The target is an HTH LytTR-type domain-containing protein.

Target sequence: MRTVLKATCGKHSKEISVSQITHFVAEDKYVIAYYPDGVLVLNETLKALEAELADEFIRAHRKALVRRSLISMFKTRPDDSQAGEVLLLGTENWIPVSRSHSAQIKSAMGA

Starting nanobody, numbered sequentially along the chain: EVQLVESGGGVVQPGGSLRLSCAASGFTFSDYSMHWVRQAPGKGPEWVSSILFNGDATLYADSVKGRFTISRDNSKNTLYLQMNSLRPEDTALYYCARTESSSRPKFGSHPSFKYSSQGTLVTVSS

Co-folded model of the target and the binder:
């Protein structure tokens, strides 16, 4: 399991420790890794990252993979009682949780 | 009125230690995750560390990991930053901050740090 994420664009590379990453988001053909001071744009898939980093991250949505230990709250969406939202430490916003992933998110928060 | 008051800064030699405190009032402290942010002379703000509302999870910038420890005491409405093995590049004005709540869910964002006051100055020099 890797401890550092690397992004390379031409001659430039940027490395961020996995320990700083709060979540990953699929955007078009890229995956964006978020940390409090910035982002890293990856040419990897959420599926591949989910498989490699399963001990630390859990799928919340087809577009979002979140760090298990940073989930502070889960709430049901006002417009869909089977879907939800999670609040992550190191972000200022709630991340959407799809219907199909709500049960595993609730279970990951320790029931 | 939300108030955050930092203290504990000073001048230390490289390798030294300091403990910063942040006294919070005007809100329910135990409901909010808290953060330390610093600003070195001539630079923009740099996130340092974050701690979950109940203290159960922490995050650190790579530049401070292993040297700094964030903690909180919810019974005293106080946030702490223990800084060990200080280096000249740690010289900065240090602020505590509360994350402002987002009004709408979205997949990606960076935190917006609000409600810090004057900060506390840390100077690391030989």
């Amino acid at each position: 399991m890797r401890t550092v994420l690397k992004a390379t664009c031409g001659k430039h590379s940027k490395e961020i420790s996995v320990s700083q990453i709060t979540h990953f988001v699929a955007e078009d053909k890229y995956v964006i890794a978020y940390y409090p001071d910035g982002v890293l744009v990856l040419n990897e898939t959420l599926k591949a990252l989910e498989a490699e980093l399963a001990d630390e991250f859990i799928r919340a949505h087809r577009k979002a993979l979140v760090r298990r230990s940073l989930i502070s709250m889960f709430k049901t969406r006002p417009d869909d009682s089977q879907a939800g939202e999670v609040l992550l430490l190191g972000t200022e916003n709630w991340i959407p949780v799809s219907r199909s992933h709500s049960a595993q998110i609730k279970s990951a928060m320790g029931a | 009125e939300v108030q955050l008051v930092e203290s504990g800064g000073g001048v230390v030699q490289p390798g030294g230690s300091l403990r910063l405190s942040c006294a919070a009032s005007g809100f329910t402290f135990s409901d909010y995750s808290m953060h330390w942010v610093r600003q070195a002379p001539g630079k923009g703000p740099e996130w340092v560390s974050s701690i979950l509302f109940n203290g159960d999870a922490t995050l650190y910038a790579d530049s401070v990991k292993g040297r700094f420890t964030i903690s909180r005491d919810n019974s005293k409405n106080t946030l702490y930053l223990q800084m060990n093995s200080l280096r000249p590049e740690d010289t900065a004005l240090y602020y505590c901050a509360r994350t402002e709540s987002s009004s709408r869910p979205k997949f990606g964002s960076h935190p917006s740090f609000k409600y810090s006051s004057q900060g506390t100055l840390v100077t690391v020099s030989s």

Every structure, gain, loss and tie described here is a computational estimate rather than a measurement.

## Step 1: positions 51 and 107

With Ile51→Met and Phe107→Met, the binder comes out behind the starting design in the prediction. Ile51, in CDR2, only grazes target Leu89, whereas Phe107, in the CDR3 loop, sits among target Val25, His61, Lys63, Ala64 and Pro96. The variant cannot be placed reliably on the target, and the effects of the two replacements cannot be separated. The starting design remains the current lead.

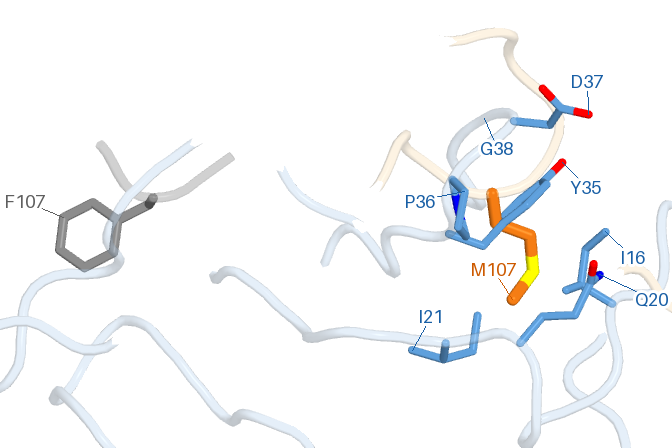
Phe107→Met laid onto the earlier design's pose, with the old side chain gray, the new one orange and target residues, including Gln20, Tyr35 and Pro36, blue. Throughout, dashed lines are the polar contacts of just the one model drawn; a bond that most other predictions lack is treated as absent in the text.

## Step 2: positions 104 and 112

Arg104→Lys together with Ser112→His comes out ahead in the prediction, giving a new current lead. Lysine, like arginine, only brushes target Asn93, and histidine keeps serine's backbone hydrogen bond to target Glu92. Elsewhere, binder Asp62 loses a hydrogen bond to target Gln20, and binder Thr99 loses contact with Glu92. These contacts do not explain the gain, and neither replacement can be credited alone.

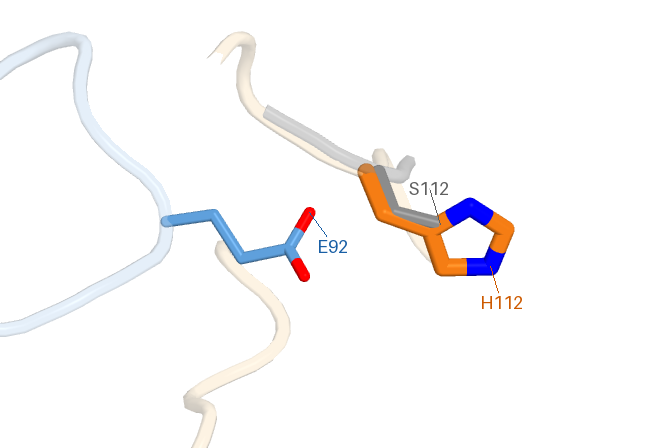
Ser112→His beside target Glu92.

## Step 3: positions 52 and 107

Combining Leu52→Ser with Phe107→Ile leaves the variant far behind the current lead. Leu52 rests against target Ser72 and Leu89, while Phe107 occupies the site around target Val25 and Pro96. No dependable binding arrangement emerges for the variant. Serine offers less nonpolar surface, and isoleucine branches close to the backbone, so either could spoil the fit.

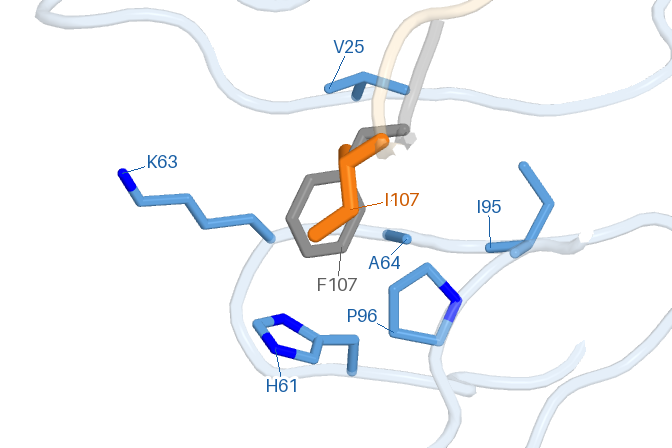
Phe107→Ile among target Val25, His61, Lys63, Ala64, Ile95 and Pro96.

## Step 4: position 106

The prediction puts Lys106→Tyr far behind. In the current lead, Lys106 lies against target Asn93, and its backbone hydrogen-bonds to that of target Trp94. Tyrosine could in principle make the same backbone bond, yet the variant's placement is uncertain. A rigid ring may not fit where the flexible lysine does.

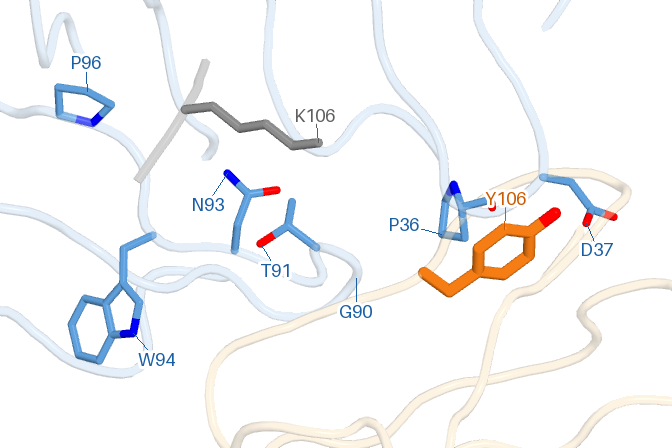
Lys106→Tyr laid onto the earlier design's pose, with target residues including Asn93, Trp94 and Pro96.

## Step 5: position 111

Pro111→Asn comes out far behind the current lead. Proline nestles against Pro36 and Gly90, which belong to separate target loops, and with asparagine the complex is no longer modelled with confidence. A polar amide is probably a poor match for this largely nonpolar spot.

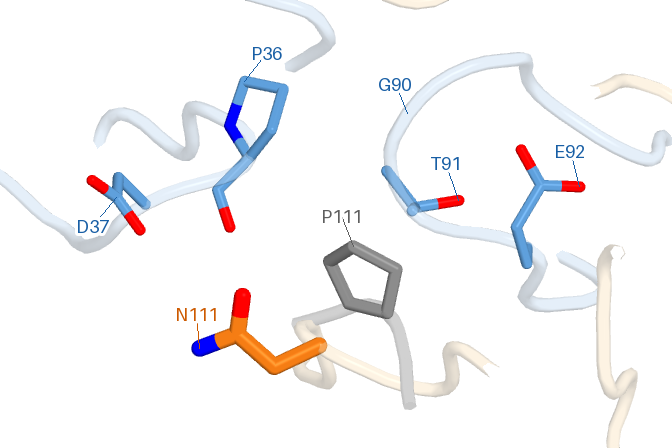
Pro111→Asn near target Pro36, Asp37, Gly90, Thr91 and Glu92.

## Step 6: position 108

With Gly108→Trp, the design falls far behind in the prediction. Glycine makes only glancing contact with target His23, Val25, Tyr34 and Asn93, and the tryptophan variant has no reliable placement. Light contact need not mean spare room: the indole may be too large, or the binder loop may need a backbone shape that glycine adopts most easily.

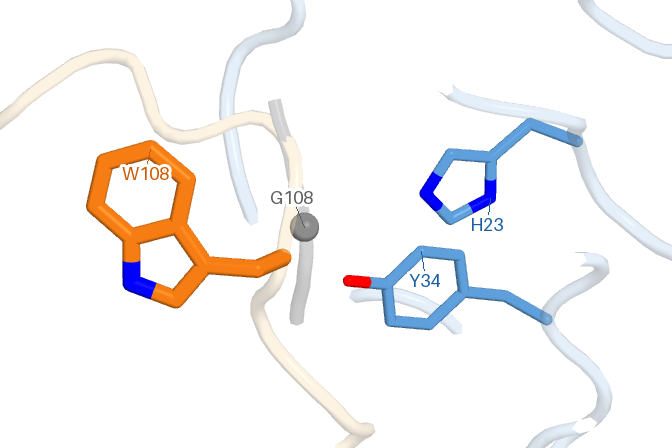
Gly108→Trp beside target His23 and Tyr34.

## Step 7: position 111

Pro111→Leu comes out ahead and is carried into the current lead. Leucine retains proline's contacts with target Pro36 and Gly90 and also reaches Thr91 and Glu92. Its backbone, which unlike proline's has an amide hydrogen, now hydrogen-bonds to the backbone of Pro36. Nearby, binder Ser109 gains a hydrogen bond to the backbone of target Glu92. Since asparagine also has a backbone amide hydrogen, leucine's nonpolar side chain is likely an important part of the benefit.

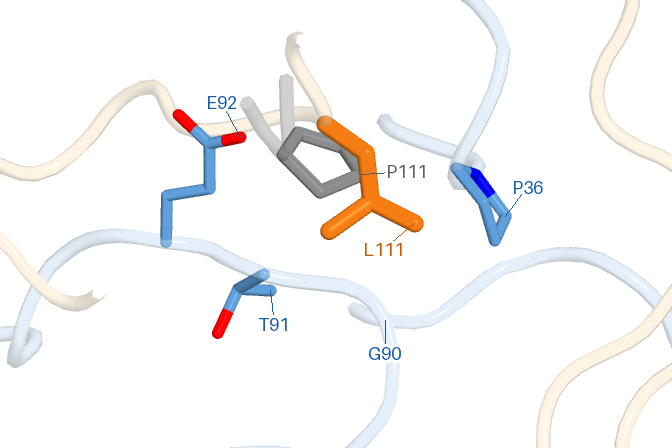
Pro111→Leu with target Pro36, Gly90, Thr91 and Glu92.

## Step 8: position 107

Phe107→Asp lands far behind in the prediction. Phenylalanine fills the site between target Val25 and Pro96 and makes a backbone hydrogen bond to target His23, whereas aspartate holds no consistent contact. Binder Ser102 also loses its backbone pairing with target Glu92, and the contacts of binder Asp62 shift. The likely cause is the cost of burying a short, charged side chain in a site suited to a hydrophobic one.

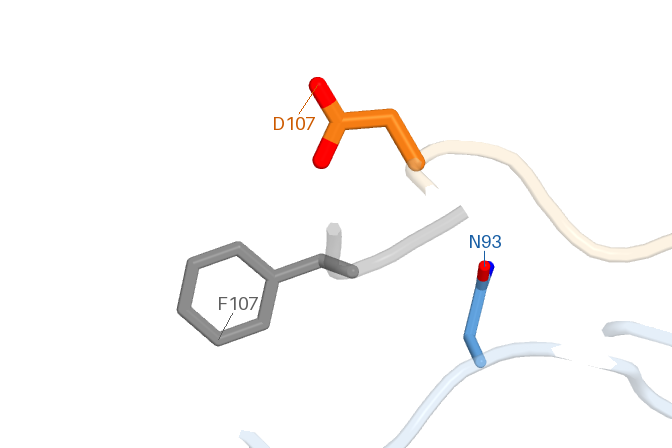
Phe107→Asp with target Asn93, the old binder laid onto the new pose.

## Step 9: position 101

Ser101→Ile moves the design far ahead in the prediction, and this variant becomes the current lead. Serine, early in CDR3, scarcely reaches target Leu87 and Glu92, while isoleucine settles against both. Binder Asp62 also regains its hydrogen bond to target Gln20, although binder His112 loses its packing against Glu92. The gain plausibly comes from covering Leu87, on a target strand, and the aliphatic part of Glu92 with a hydrophobic side chain.

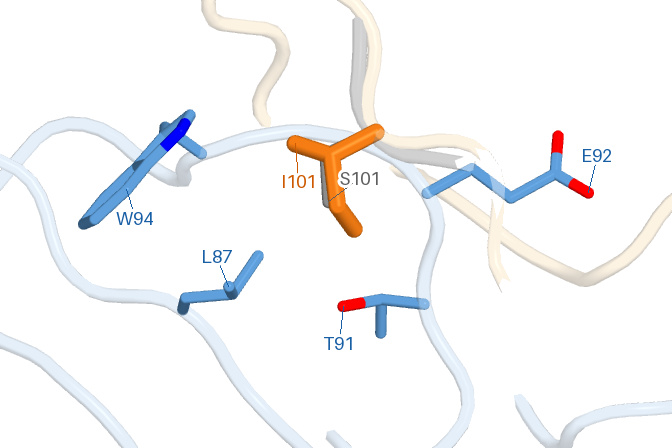
Ser101→Ile with target Leu87, Thr91, Glu92 and Trp94.

## Step 10: position 107

Phe107→Leu comes out about level with the current lead, which keeps phenylalanine. Leucine preserves the backbone hydrogen bond to target His23 and the contacts with Val25, His61, Lys63 and Pro96, though not Ala64. Binder Ser109 gains a backbone hydrogen bond to His23. The site thus appears to need hydrophobic bulk of a suitable shape, but not necessarily an aromatic ring.

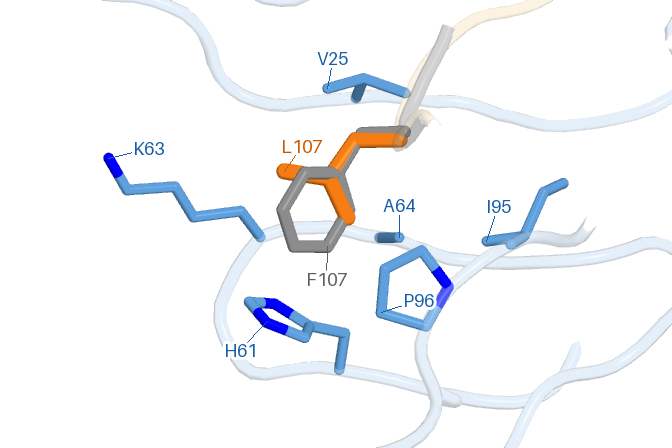
Phe107→Leu among target Val25, His61, Lys63, Ala64, Ile95 and Pro96.

## Step 11: position 109

The prediction places Ser109→Trp far behind. Serine tucks against target Thr91 and Asn93, hydrogen-bonding to the Asn93 side chain and the backbones of Glu92 and Asn93. Tryptophan gives up these bonds, although it bonds to target His23 and spreads onto Pro36 and Gly90. Binder Ile101 also loses contact with target Glu92. The broader footprint apparently cannot make up for serine's close polar fit.

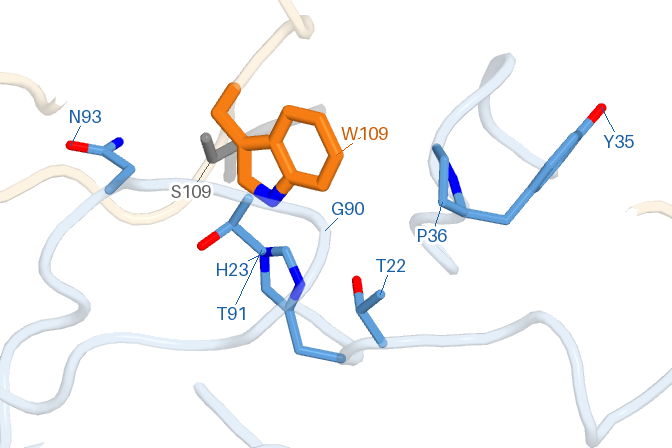
Ser109→Trp with target residues including His23, Pro36, Gly90, Thr91 and Asn93.

## Step 12: position 112

With His112→Tyr, the variant comes out behind. In the current lead, His112 hydrogen-bonds to target Glu92 through both backbone and side chain, and tyrosine keeps only the backbone bond. Binder Ser109 and His110 also lose packing against target Asn93 and Tyr34, respectively. The longer tyrosine may hold its polar group too far out to engage Glu92.

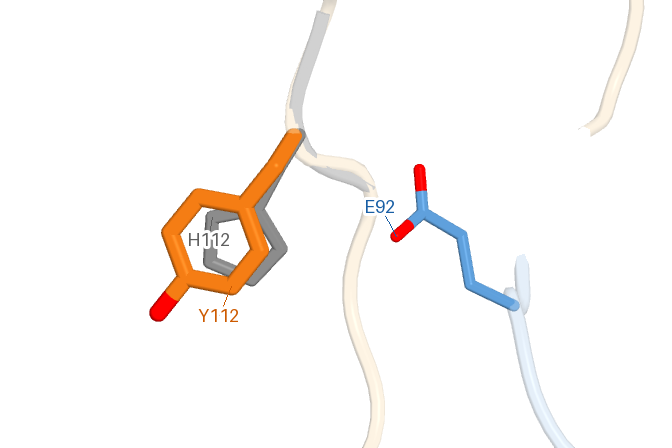
His112→Tyr beside target Glu92.

## Step 13: position 110

His110→Trp falls behind the current lead. Histidine lies against target Tyr34, Pro36 and Gly38, and tryptophan trades the Pro36 contact for one with Val39. The larger ring may sit less well on this target loop, but contacts are also gained elsewhere, so the cause is unclear.

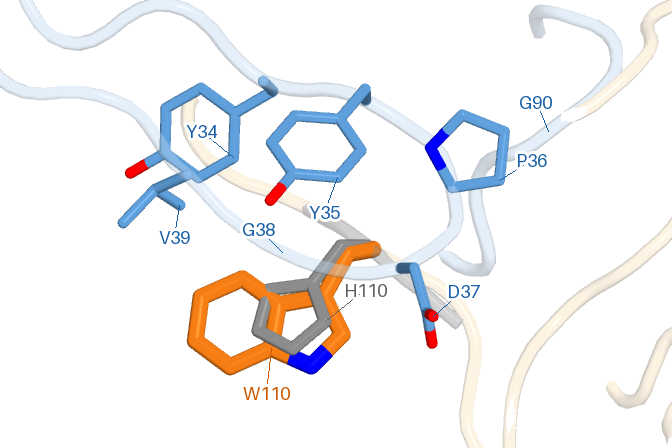
His110→Trp with target residues including Tyr34, Pro36, Gly38 and Val39.

## Step 14: position 111

Leu111→Pro, which restores the starting residue, comes out behind in the prediction. Proline still meets target Pro36 and Gly90, but lacks leucine's backbone hydrogen bond to Pro36 and its reach to Thr91 and Glu92. This mirrors step 7 and suggests that these interactions still matter with binder Ile101 present.

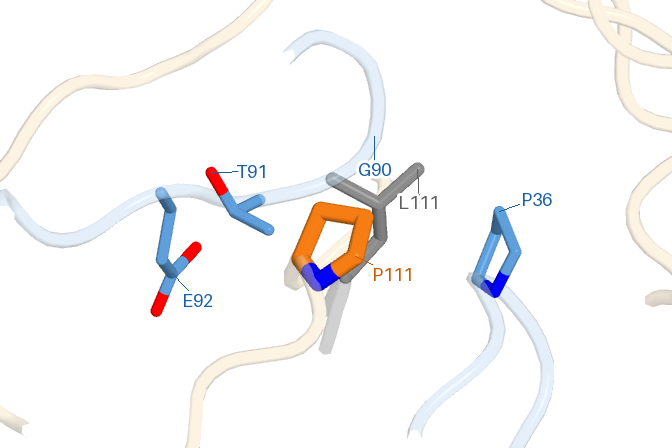
Leu111→Pro with target Pro36, Gly90, Thr91 and Glu92.

## Step 15: positions 109 and 110

Together, Ser109→Gly and His110→Pro put the design far behind. Serine's hydrogen bonds to target Glu92 and Asn93 disappear, as does histidine's packing against target Tyr34, Pro36 and Gly38, and both new residues merely skim the surface. A flexible glycine beside a constrained proline may also reshape CDR3, but the share of each replacement is unknown.

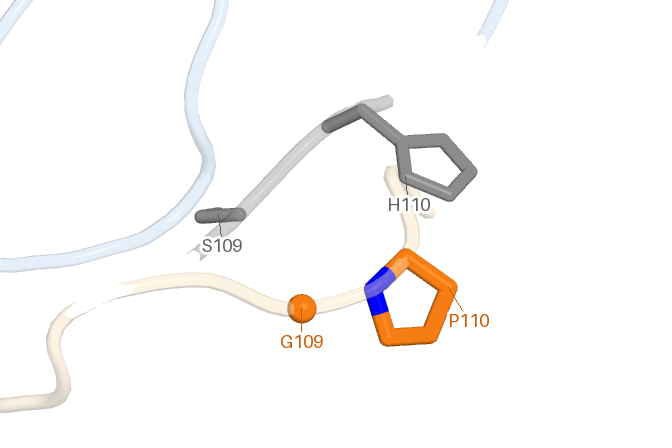
Ser109→Gly and His110→Pro, with the old binder laid onto the new pose and no target residue close enough to be drawn.

## Step 16: position 109

Ser109→Arg comes out far behind in the prediction. Arginine makes none of serine's hydrogen bonds and has only faint contact with target Tyr34, Thr91 and Asn93. Next to it, binder His110 loses its contacts with target Tyr34 and Pro36. Taken with the tryptophan result, this suggests that large side chains fit poorly here even when they can donate hydrogen bonds.

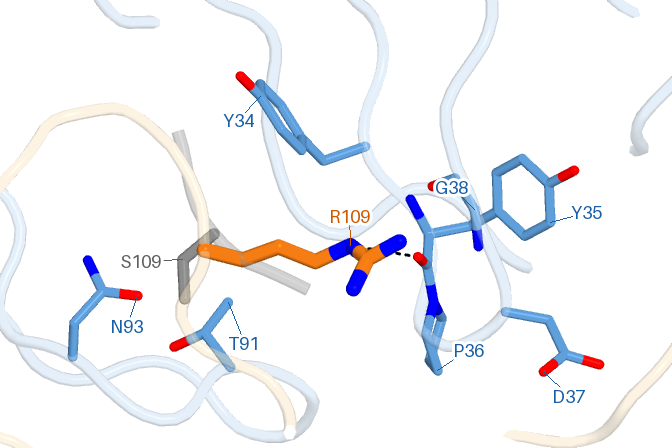
Ser109→Arg with target residues including Tyr34, Pro36, Thr91 and Asn93.

## Step 17: position 105

The prediction leaves Pro105→Leu behind the current lead. Leucine keeps proline's contacts with target Glu85, Trp94 and Pro96 and adds Ile95. Further along CDR3, however, Ser109 loses its contact with target Thr91 and its bond to the Asn93 backbone, and binder His110 parts from target Tyr34. Proline's rigidity may help position the rest of the loop.

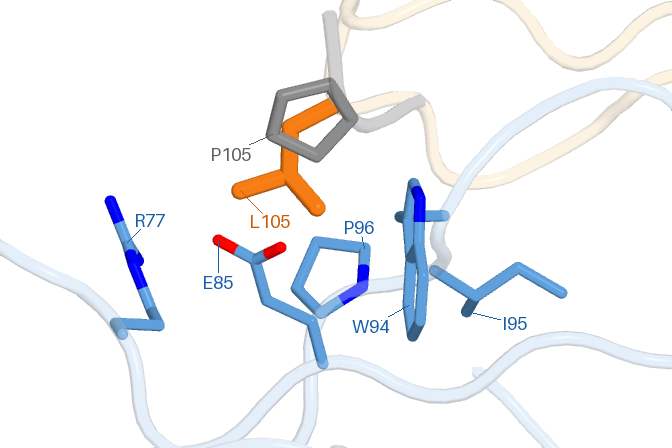
Pro105→Leu with target Arg77, Glu85, Trp94, Ile95 and Pro96.

## The final design

The best design of the series is the one from step 9, carrying Ser101→Ile, Arg104→Lys, Pro111→Leu and Ser112→His. It comes out far ahead of the starting design in the prediction, and its interface is modelled with confidence.

Final sequence: EVQLVESGGGVVQPGGSLRLSCAASGFTFSDYSMHWVRQAPGKGPEWVSSILFNGDATLYADSVKGRFTISRDNSKNTLYLQMNSLRPEDTALYYCARTEISSKPKFGSHLHFKYSSQGTLVTVSS

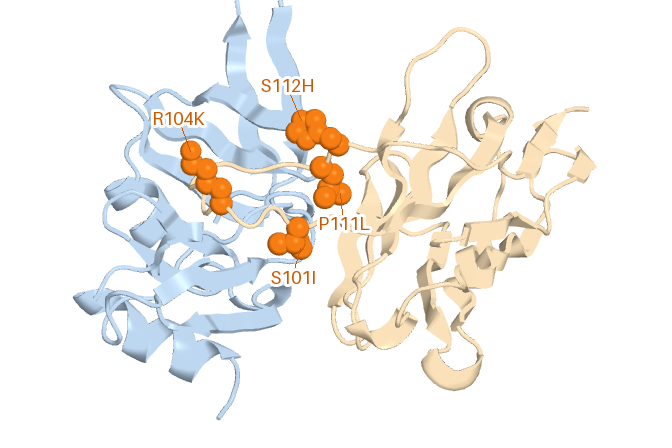
The whole final complex, with the target pale blue, the binder pale orange and the side chains that differ from the start as orange spheres.

## What the target wants from a binder

The predictions favor a CDR3 that combines hydrophobic anchors with hydrogen bonds along the target loop from Glu92 to Trp94. The anchors are isoleucine at binder position 101 against target Leu87, phenylalanine or leucine at 107 between target Val25 and Pro96, and leucine at 111 bridging the target loops that carry Pro36 and Gly90.

Around these, the favored binder residues are a small glycine at 108, a compact hydrogen-bonding serine at 109, proline at 105, lysine at 106, and histidine rather than a larger ring at 110 and 112. Outside CDR3, binder Trp47 meets target Pro36 and Asp37, binder Ser50, Leu52 and Leu59 gather around target Leu89, and binder Asp62 and Lys65 hydrogen-bond to the target stretch from Ser17 to Gln20. None of these outer positions is varied alone, so their preferences remain open.

The predictions disfavor aspartate at 107, asparagine at 111, tyrosine at 106 and bulky side chains at 108 or 109. Added bulk appears to help where it reaches nearby nonpolar surface while leaving the loop's hydrogen bonds to the target intact.